The surface this antibody Fv covered on the DUF6894 family protein from Mesorhizobium sp. ES1-1 combined an aspartate-rich loop, strands bearing aromatic side chains, and one face of a helix. All structures and binding effects described here were computed, and none was measured.

Target sequence: MARYYFDYFDSEDVPIPDTDGADLPSFHAAKNEAVKALSGLAGDIRLNGRHRVLQFTIRDDGGRELCLVSLQLEVQPL

Starting Fv: VH: QVQLQESGPGLVKPSQTLSLTCTVSAYLNLIVYLWNWIRQHPGKGLEWIGYIRGSESTNYNPSLKSRVTISRDTSKNQFSLKLSSVTAADTAVYYCARFGLRYPMDSWGQGTTLTVSS VL: DIQMTQSPSSLSASVGDRVTITCRASQNIGSYLAWYQQKPGKVPKPLIYSASRLQSGVPSRFSGSGSGTDFTLTISSLQPEDVATYFCHQAYSTPWTFGAGTKLELK

Predicted structure:
């Protein structure tokens, strides 16, 4: 078990830090949680323009940023 | 859209344990959402009681921490509040609410009134 | 704990008036402040998040401003349906705290 923090970024909004974190059995579990959360949020995306990024930065208990998990939507005219 | 609904006894005697349940229309396992209990005393403002995450990590208001347990039942998409040793001061409308990533407290239940009376 | 001091506690205004409600945090909370509207017998309804961003479906006569410790909710032209209690909520750190509310009434 280790504590991981899931800082949220939305390209159309202010960032939301995770101040409390969550205890998870591994870093692999933390990555899976971030992917699951982004997948759940994708259904509510409304595009205001051509580009939207939803993202989690996963931090450990020492404040170290371990990875960045992103979901991007882009509409390109042809 | 997430829908939340509180259920519980309505009336509890002093010194007993209050037990409330919130049923949620969405998947509770998303760790990034916080599932909260909030209460509103008669004619007063709101007081945050605590939350539980999909990981079952909890966080409680220090003023209530010694009496509060929040738990979840993933098989029923429910989370619950137990508040022990109640007094008349615990009489309030109790809400469950989701703390969303984009919006704080973005979904609220309809509230359930609890009266503590002998 | 972050204390949220809201003023005034009550307010009477006429239809068409500009209404201003303030909220002060006991420490810097950046822009992590939300405003809620609660009509009698109803659940709180989100109005403003991130200090200044309108919730979907909220009329444009509502606006929020401020950052740090001092925040303002403004109704540019009061309508009869705006009679409610309004309160702020800091979303910066636990324990989350709310202002005591402002009861808005028509003259």
């Amino acid at each position: 078990m280790a504590r991981y923090y899931f800082d949220y970024f939305d390209s159309e909004d202010v960032p939301i830090p995770d101040t409390d974190g969550a205890d998870l059995p591994s870093f692999h579990a933390a990555k899976n949680e971030a992917v699951k959360a982004l997948s759940g949020l994708a259904g509510d995306i409304r595009l205001n323009g051509r580009h939207r990024v939803l993202q989690f930065t996963i931090r450990d208990d020492g404040g170290r940023e371990l990875c960045l998990v992103s979901l991007q939507l882009e509409v390109q005219p042809l | 859209q997430v829908q939340l609904q509180e259920s519980g006894p309505g009336l509890v005697k002093p010194s007993q344990t209050l037990s409330l349940t919130c049923t949620v229309s969405a998947y509770l396992n998303l760790i990034v959402y916080l599932w909260n209990w909030i209460r509103q005393h008669p004619g007063k403002g709101l007081e945050w009681i605590g939350y539980i995450r999909g990981s079952e990590s909890t966080n409680y208001n220090p003023s209530l921490k010694s009496r509060v347990t929040i738990s979840r039942d993933t098989s029923k998409n429910q989370f619950s509040l137990k508040l022990s040793s109640v007094t008349a001061a615990d009489t309030a409308v109790y809400y469950c609410a989701r703390f969303g990533l984009r919006y704080p407290m973005d979904s609220w239940g309809q509230g359930t009134t609890l009266t503590v009376s002998s | 704990d972050i204390q949220m001091t809201q003023s005034p506690s009550s307010l009477s205004a006429s239809v068409g008036d500009r209404v201003t409600i303030t909220c002060r945090a006991s420490q810097n909370i950046g822009s992590y402040l939300a405003w809620y509207q609660q009509k009698p017998g109803k659940v709180p309804k989100p109005l403003i998040y991130s200090a200044s961003r309108l919730q979907s479906g909220v009329p444009s006569r509502f606006s929020g401003s401020g950052s740090g410790t001092d925040f303002t909710l403004t109704i540019s032209s009061l309508q009869p349906e705006d009679v409610a209690t309004y309160f702020c909520h800091q979303a910066y750190s636990t324990p989350w705290t709310f202002g005591a509310g402002t009861k808005l009434e028509l003259k």

Binder residues carry H: (heavy) or L: (light), and unprefixed residues belong to the target. Numbering is sequential along each chain, not an antibody scheme.

At the start, H:Leu30, H:Ile31 and H:Val32 in CDR-H1 lay against the helix and strands, while H:Leu101 in CDR-H3 met Tyr8 and Phe56. Along the loop, H:Tyr51 hydrogen-bonded to Asp20, H:Arg53 formed a salt bridge with Asp18, and L:Arg53 formed one with Asp13. Each design was built on and compared with the best so far, called the template.

The first design, H:p.Ser57Ile with H:p.Asn59Glu, was expected to reduce affinity. In CDR-H2, H:Ser57 had grazed Ala22 and Asp23, and H:Asn59 had hydrogen-bonded to Asp20. The mutant could not be placed reliably, leaving its contacts unknown, but glutamate beside Asp20 plausibly replaced a hydrogen bond with repulsion.

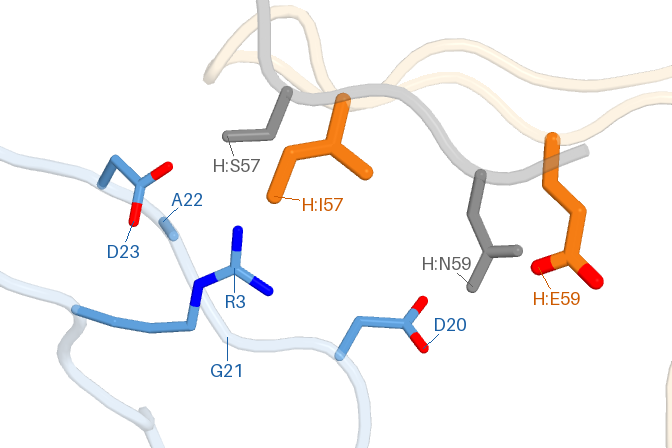
H:p.Ser57Ile and H:p.Asn59Glu near Asp20, Ala22 and Asp23, with old side chains gray, new ones orange and target residues blue. Each close-up shows one of several predicted models, with close polar atoms joined by dashes; some don't hold up in repeat predictions, and the text doesn't count them.

Predicted affinity fell with L:p.Arg53Tyr and L:p.Thr94Leu. L:Arg53 in CDR-L2 had engaged both Asp13 and the Glu12 backbone, whereas L:Thr94 only brushed Asp20. No dependable complex emerged. Tyrosine cannot form a salt bridge and leucine offers a carboxylate no polar partner, so either could have contributed.

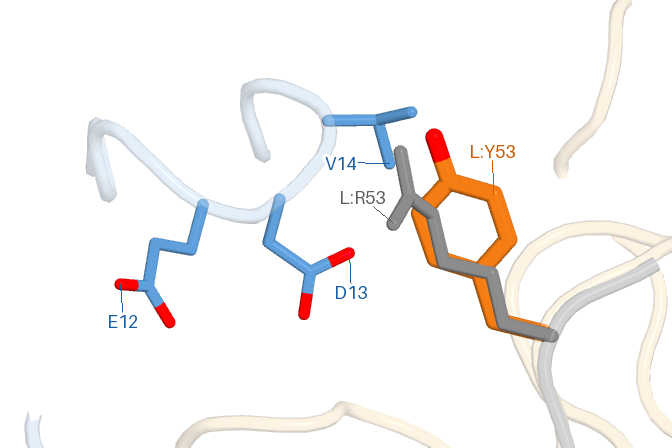
L:p.Arg53Tyr laid onto the template's pose, near Glu12, Asp13 and Val14.

The combination of H:p.Tyr33Asn, H:p.Leu101Val and H:p.Arg102Ile was computed to be unfavorable. H:Tyr33 had lightly touched Leu41, and H:Arg102 had sat near the like-charged Arg52. Any relief of that repulsion may have been outweighed by shortening H:Leu101 against Tyr8 and Phe56, although the new geometry was too uncertain to tell.

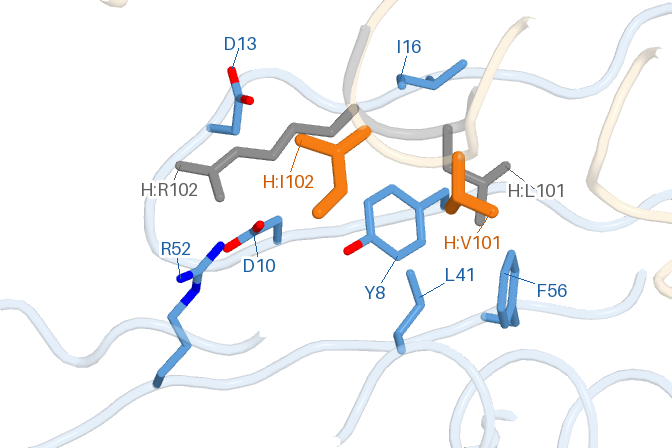
H:p.Arg102Ile and H:p.Leu101Val with Tyr8, Asp13, Arg52 and Phe56.

With H:p.Asn29Arg and H:p.Arg102Asn, predicted affinity rose. H:Asn102 removed the positive charge near Arg52, rested against Tyr8 and Asp13, and hydrogen-bonded to the Val14 backbone. H:Arg29 merely skimmed Glu33, where the asparagine had made a backbone hydrogen bond to Lys36. Elsewhere, H:Tyr27 gained a hydrogen bond to the Gly40 backbone and H:Arg53 a salt bridge with Asp20, while L:Tyr32 lost its bond to the Pro15 backbone. Neither mutation was tested alone, and both entered the template.

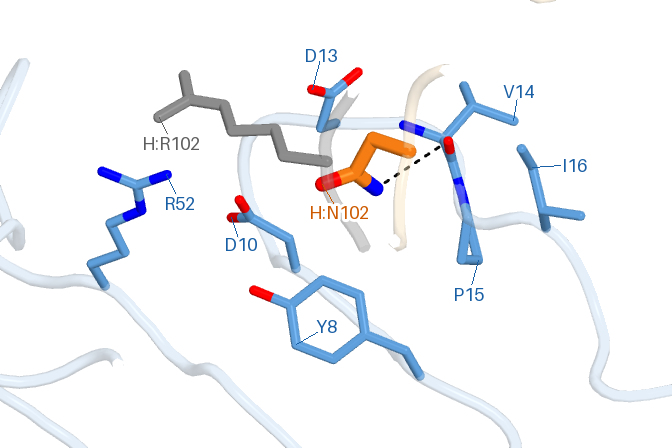
H:p.Arg102Asn among Tyr8, Asp13, Val14 and Arg52.

Next, H:p.Leu30Gly and H:p.Ile31Arg were expected to reduce affinity greatly. H:Leu30 had covered Lys36 and Ala37 on the helix, and H:Ile31 had nestled among Phe6, Ala22, Leu24 and Glu33. The binding mode was unresolved, but removing one hydrophobic side chain and putting a charge into largely nonpolar surroundings probably undermined this patch.

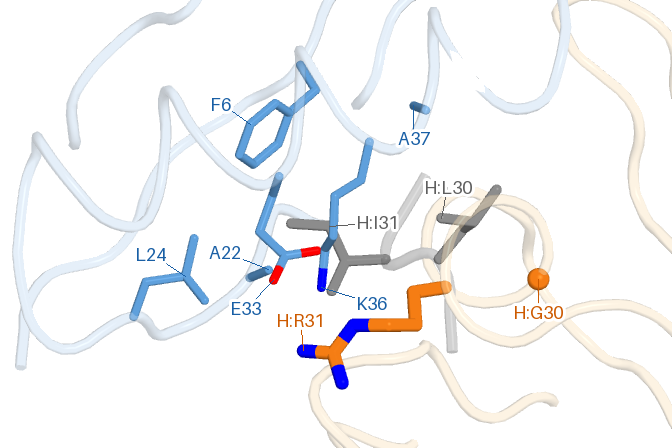
H:p.Ile31Arg and H:p.Leu30Gly laid onto the template's pose, with Phe6, Leu24, Glu33 and Lys36.

Pairing H:p.Asn59His with H:p.Leu101Asn made predicted affinity fall sharply. H:Asn59 had only a marginal contact with Asp20 in this template. H:Leu101 had pressed against Tyr8, Leu41 and Phe56, with a main-chain hydrogen bond to Ile16. A short polar amide probably suited those neighbors poorly, though no trustworthy structure showed it.

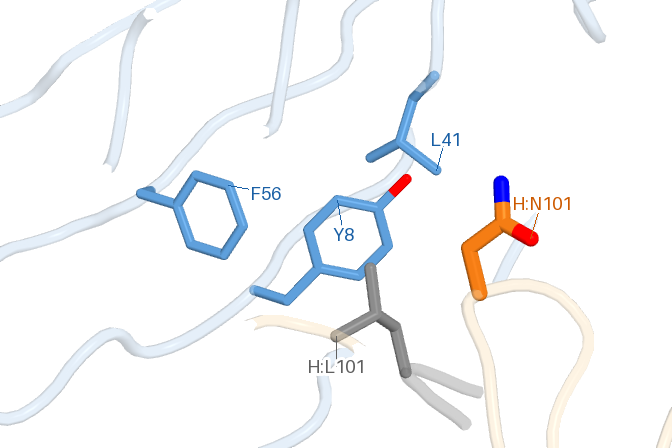
H:p.Leu101Asn beside Tyr8, Leu41 and Phe56.

In CDR-H1, H:p.Tyr27Met and H:p.Tyr33Leu were computed to be strongly unfavorable. H:Tyr27 had lain over Gly40 and hydrogen-bonded to its backbone, while H:Tyr33 just reached Leu41. Both replacements removed a ring and a hydroxyl, but with the mutant's placement in doubt, these modest contacts did not explain so large a loss.

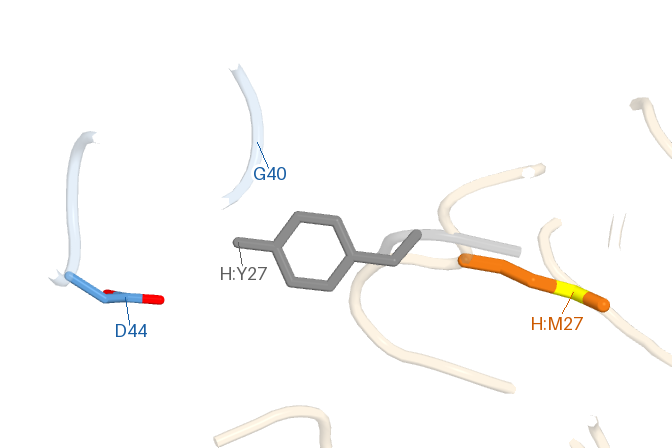
H:p.Tyr27Met laid onto the template's pose, near Gly40 and Asp44.

A large fall in predicted affinity followed H:p.Leu101Pro and H:p.Asn102Gly. The original pair had linked the patch around Tyr8 to the backbone of Val14 and Ile16. Proline restricts the main chain and lacks an amide hydrogen, while glycine has no side chain, so CDR-H3 may have lost both shape and contact area. Its new position could not be established.

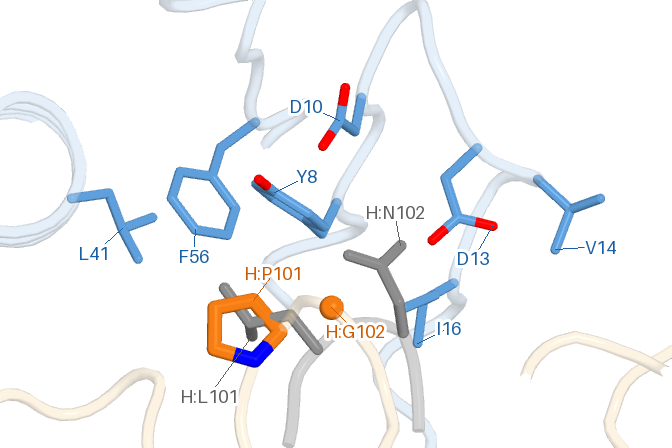
H:p.Leu101Pro and H:p.Asn102Gly with Tyr8, Val14, Ile16 and Phe56.

The design carrying H:p.Asn59Lys, H:p.Gly100Asp and L:p.Tyr32Ser was expected to reduce affinity substantially. H:Asn59 and H:Gly100 had made glancing contacts with Asp20 and Ile16, respectively, and L:Tyr32 had leaned on Pro17. No reliable arrangement was found. Aromatic rings pack well against proline, so losing that ring was one possible cost, and adding an acid near an acidic loop was another.

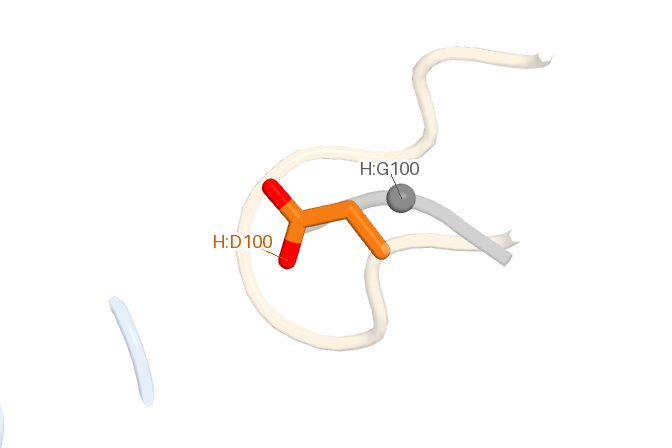
H:p.Gly100Asp laid onto the template's pose, with no target residue close enough to draw.

Predicted affinity dropped steeply for H:p.Arg53Gly, H:p.Ser57Pro and L:p.Ser50Thr. H:Arg53 had bridged to Asp18 and Asp20 and hydrogen-bonded to the Gly21 backbone, whereas both serines were peripheral. Losing the arginine seemed a likely cause, but proline could also have distorted CDR-H2, and the model was too uncertain to separate them.

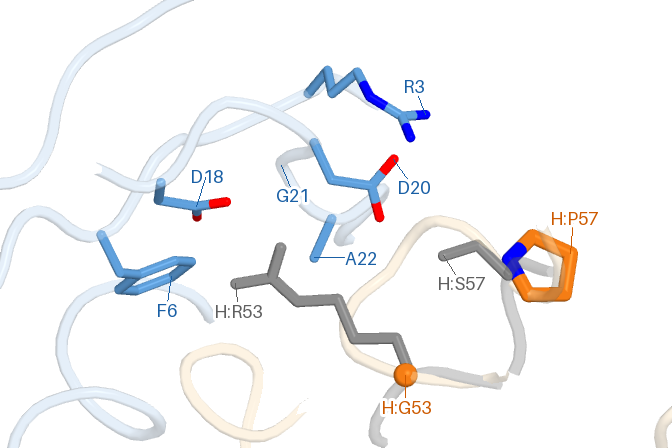
H:p.Arg53Gly and H:p.Ser57Pro laid onto the template's pose, near Asp18, Asp20 and Gly21.

Together, H:p.Val32Ile, H:p.Tyr51Phe and L:p.Ser50Gly were computed to be highly unfavorable. H:Val32 had fitted among Phe6, Ala37 and Phe56, H:Tyr51 had hydrogen-bonded to Asp20, and L:Ser50 had grazed Val14. Without a credible complex, the reasons remained inferences: isoleucine may have crowded its site, and phenylalanine lacked the hydroxyl for Asp20.

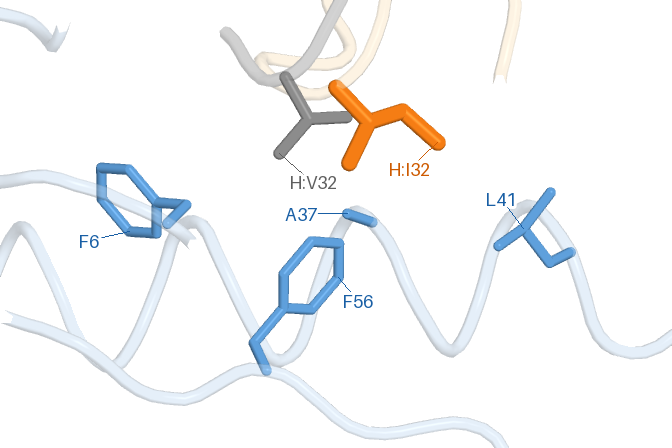
H:p.Val32Ile among Phe6, Ala37, Leu41 and Phe56.

Introducing H:p.Ile31Met and H:p.Asn102Tyr lowered predicted affinity markedly. Flexible methionine replaced a branched side chain against Phe6 and Leu24, and a bulky ring replaced the small amide beside Tyr8 and Asp13. A shape mismatch at either site was possible, but the new contacts could not be determined.

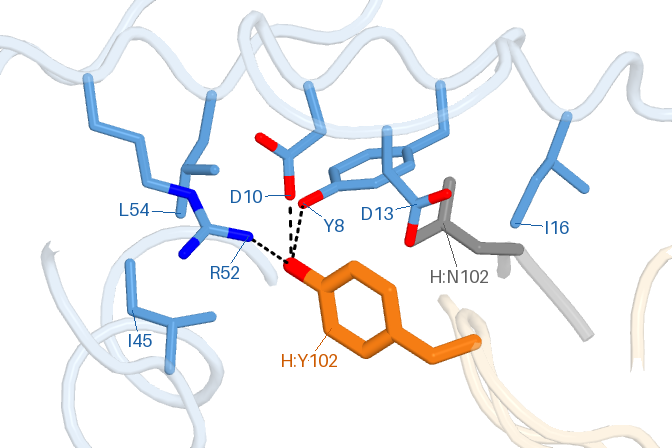
H:p.Asn102Tyr with Tyr8, Asp13, Ile16 and Arg52.

H:p.Ser57Thr with H:p.Leu101Met was expected to reduce affinity considerably. H:Ser57 had scarcely reached Arg3 and Asp20, while H:Leu101 had occupied the patch formed by Tyr8, Leu41 and Phe56. Both mutations broadly preserved the chemistry, yet no convincing binding mode resulted, and the old contacts offered no clear explanation.

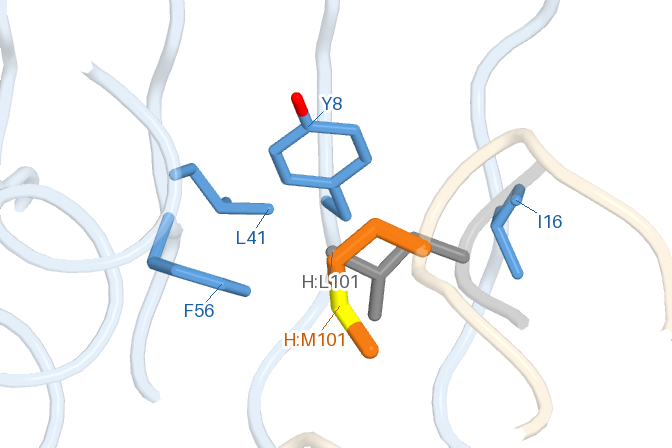
H:p.Leu101Met beside Tyr8, Ile16, Leu41 and Phe56.

For H:p.Tyr51Arg, H:p.Arg53Tyr and L:p.Ser50Arg, the computed effect was very unfavorable. The heavy-chain mutations swapped the tyrosine and arginine that had held the stretch from Asp18 to Gly21, and the light-chain mutation added bulk and charge near Val14. Although the structure was unreliable, the result suggested that extra positive charge was not enough without the proper geometry.

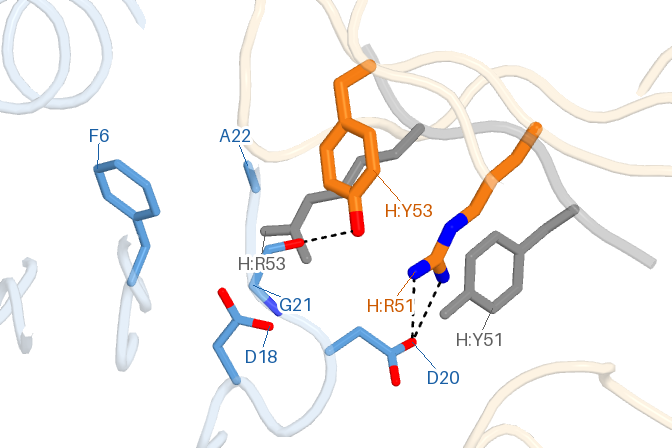
H:p.Arg53Tyr and H:p.Tyr51Arg near Asp18, Asp20 and Gly21.

The design with H:p.Leu34Arg and H:p.Leu101Arg was expected to enhance affinity. H:Leu34 in CDR-H1 had hardly touched Asp20, but arginine formed salt bridges with both Asp18 and Asp20. H:Arg101 gave up leucine's contacts with Phe56 and the Ile16 backbone, kept those with Tyr8 and Leu41, and added a hydrogen bond to Tyr8. Its long aliphatic stem apparently stood in for part of the leucine.

Nearby, H:Leu30 gained contact with Gly40 and Leu41, and the H:Arg29 backbone bonded to Lys36, while H:Tyr27 left Gly40 and H:Val32 left Ala37. The new salt bridges were a plausible source of the gain, but the mutations were not separated. Both were carried forward.

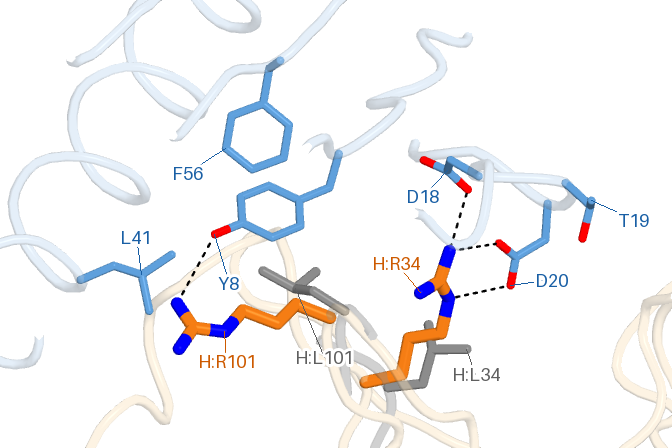
H:p.Leu101Arg and H:p.Leu34Arg with Tyr8, Asp18, Asp20 and Leu41.

On that template, H:p.Tyr27Arg and H:p.Gly54Gln sent predicted affinity far lower. H:Tyr27 had been hydrogen-bonding to Asp44, whereas arginine found no lasting partner. H:Gln54 brushed Glu33 and Lys36 where glycine had made no stable contact, and H:Tyr33 lost its packing against Leu41. These small changes did not fully account for the size of the drop.

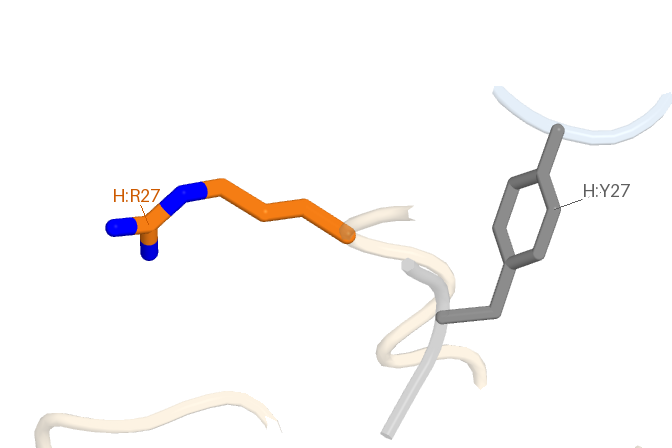
H:p.Tyr27Arg with the old binder laid onto the new pose and no target residue close enough to draw.

Combining H:p.Arg29Asp, H:p.Arg53Lys and H:p.Phe99Leu was computed to be strongly unfavorable. H:Arg29 had sat near the like-charged Lys36, so aspartate might have helped there, and H:Phe99 had only skimmed Ile16. Lysine kept the charge of H:Arg53 but perhaps could not span Asp18, Asp20 and the Gly21 backbone as a guanidinium group had. No dependable structure was available to check this.

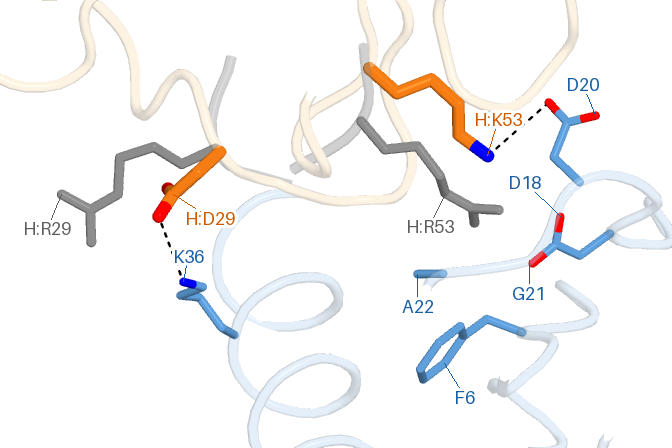
H:p.Arg53Lys and H:p.Arg29Asp with Asp18, Asp20, Gly21 and Lys36.

Predicted affinity rose with H:p.Arg29Asn, H:p.Asn102Arg and H:p.Pro104Ile. H:Asn29 kept the backbone hydrogen bond to Lys36 and lay against it without the charge conflict. H:Arg102 turned a hydrogen bond with Asp13 into a salt bridge. Neither H:Pro104 nor H:Ile104 contacted the target consistently, but the neighboring H:Tyr103 gained packing against Ile16 and hydrogen bonds to Asp18 and the Thr19 backbone. Replacing proline may have let CDR-H3 settle differently. The gain came despite H:Tyr27 losing Asp44, H:Leu30 losing Leu41 and H:Val32 losing Tyr8, and all three mutations were kept.

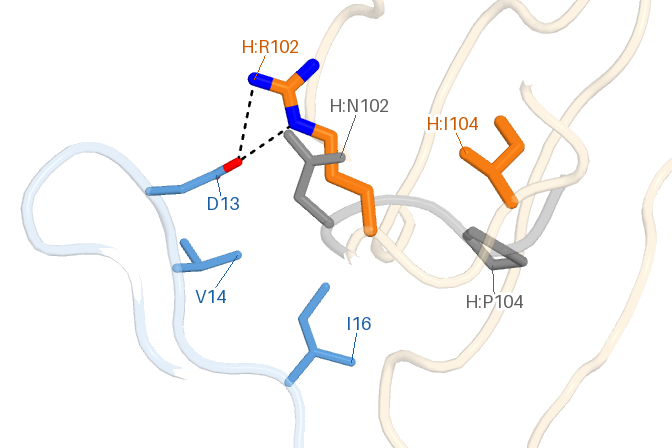
H:p.Asn102Arg and H:p.Pro104Ile near Asp13, Val14 and Ile16.

That design was the best overall, with a confidently modelled interface and predicted affinity far above the start. Because H:Asn29 and H:Arg102 had been restored, its only net mutations were H:p.Leu34Arg, H:p.Leu101Arg and H:p.Pro104Ile.

Final Fv: VH: QVQLQESGPGLVKPSQTLSLTCTVSAYLNLIVYRWNWIRQHPGKGLEWIGYIRGSESTNYNPSLKSRVTISRDTSKNQFSLKLSSVTAADTAVYYCARFGRRYIMDSWGQGTTLTVSS VL: DIQMTQSPSSLSASVGDRVTITCRASQNIGSYLAWYQQKPGKVPKPLIYSASRLQSGVPSRFSGSGSGTDFTLTISSLQPEDVATYFCHQAYSTPWTFGAGTKLELK

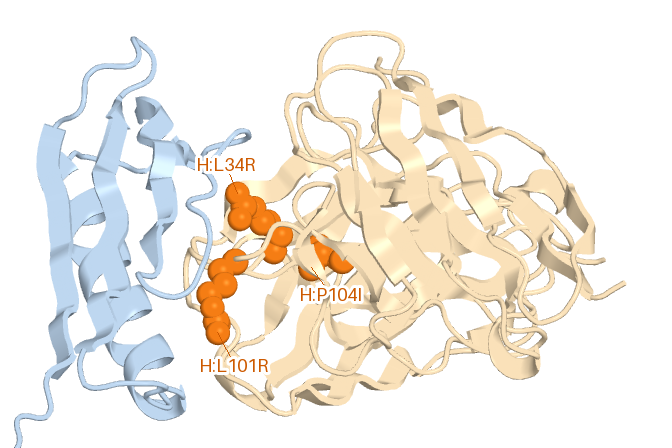
The whole final complex, with the target pale blue, the binder pale orange and side chains that differ from the start as orange spheres.

Overall, the predictions favored well-placed arginines and tyrosines along the acidic loop. H:Arg34 and H:Arg53 paired with Asp18 and Asp20, supported by hydrogen bonds from H:Tyr51 and H:Tyr103. H:Arg102, L:Arg53 and the framework residue L:Tyr49 met Asp13, while L:Tyr32 covered Ile16, Pro17 and Thr19. Against the helix and strands, they favored aliphatic side chains at H:Leu30, H:Ile31 and H:Val32, neutral H:Asn29 beside Lys36, and the long H:Arg101 across Tyr8 and Leu41. H:Ile104 appeared to act indirectly, through loop shape.

Since mutations always came in groups, the warnings are less certain for any single residue. The predictions disfavored designs that replaced H:Arg53 (even with lysine), H:Tyr51 or H:Tyr27, disturbed the hydrophobic run in CDR-H1, added acids near the acidic loop, or put valine, asparagine, proline or methionine at H:101.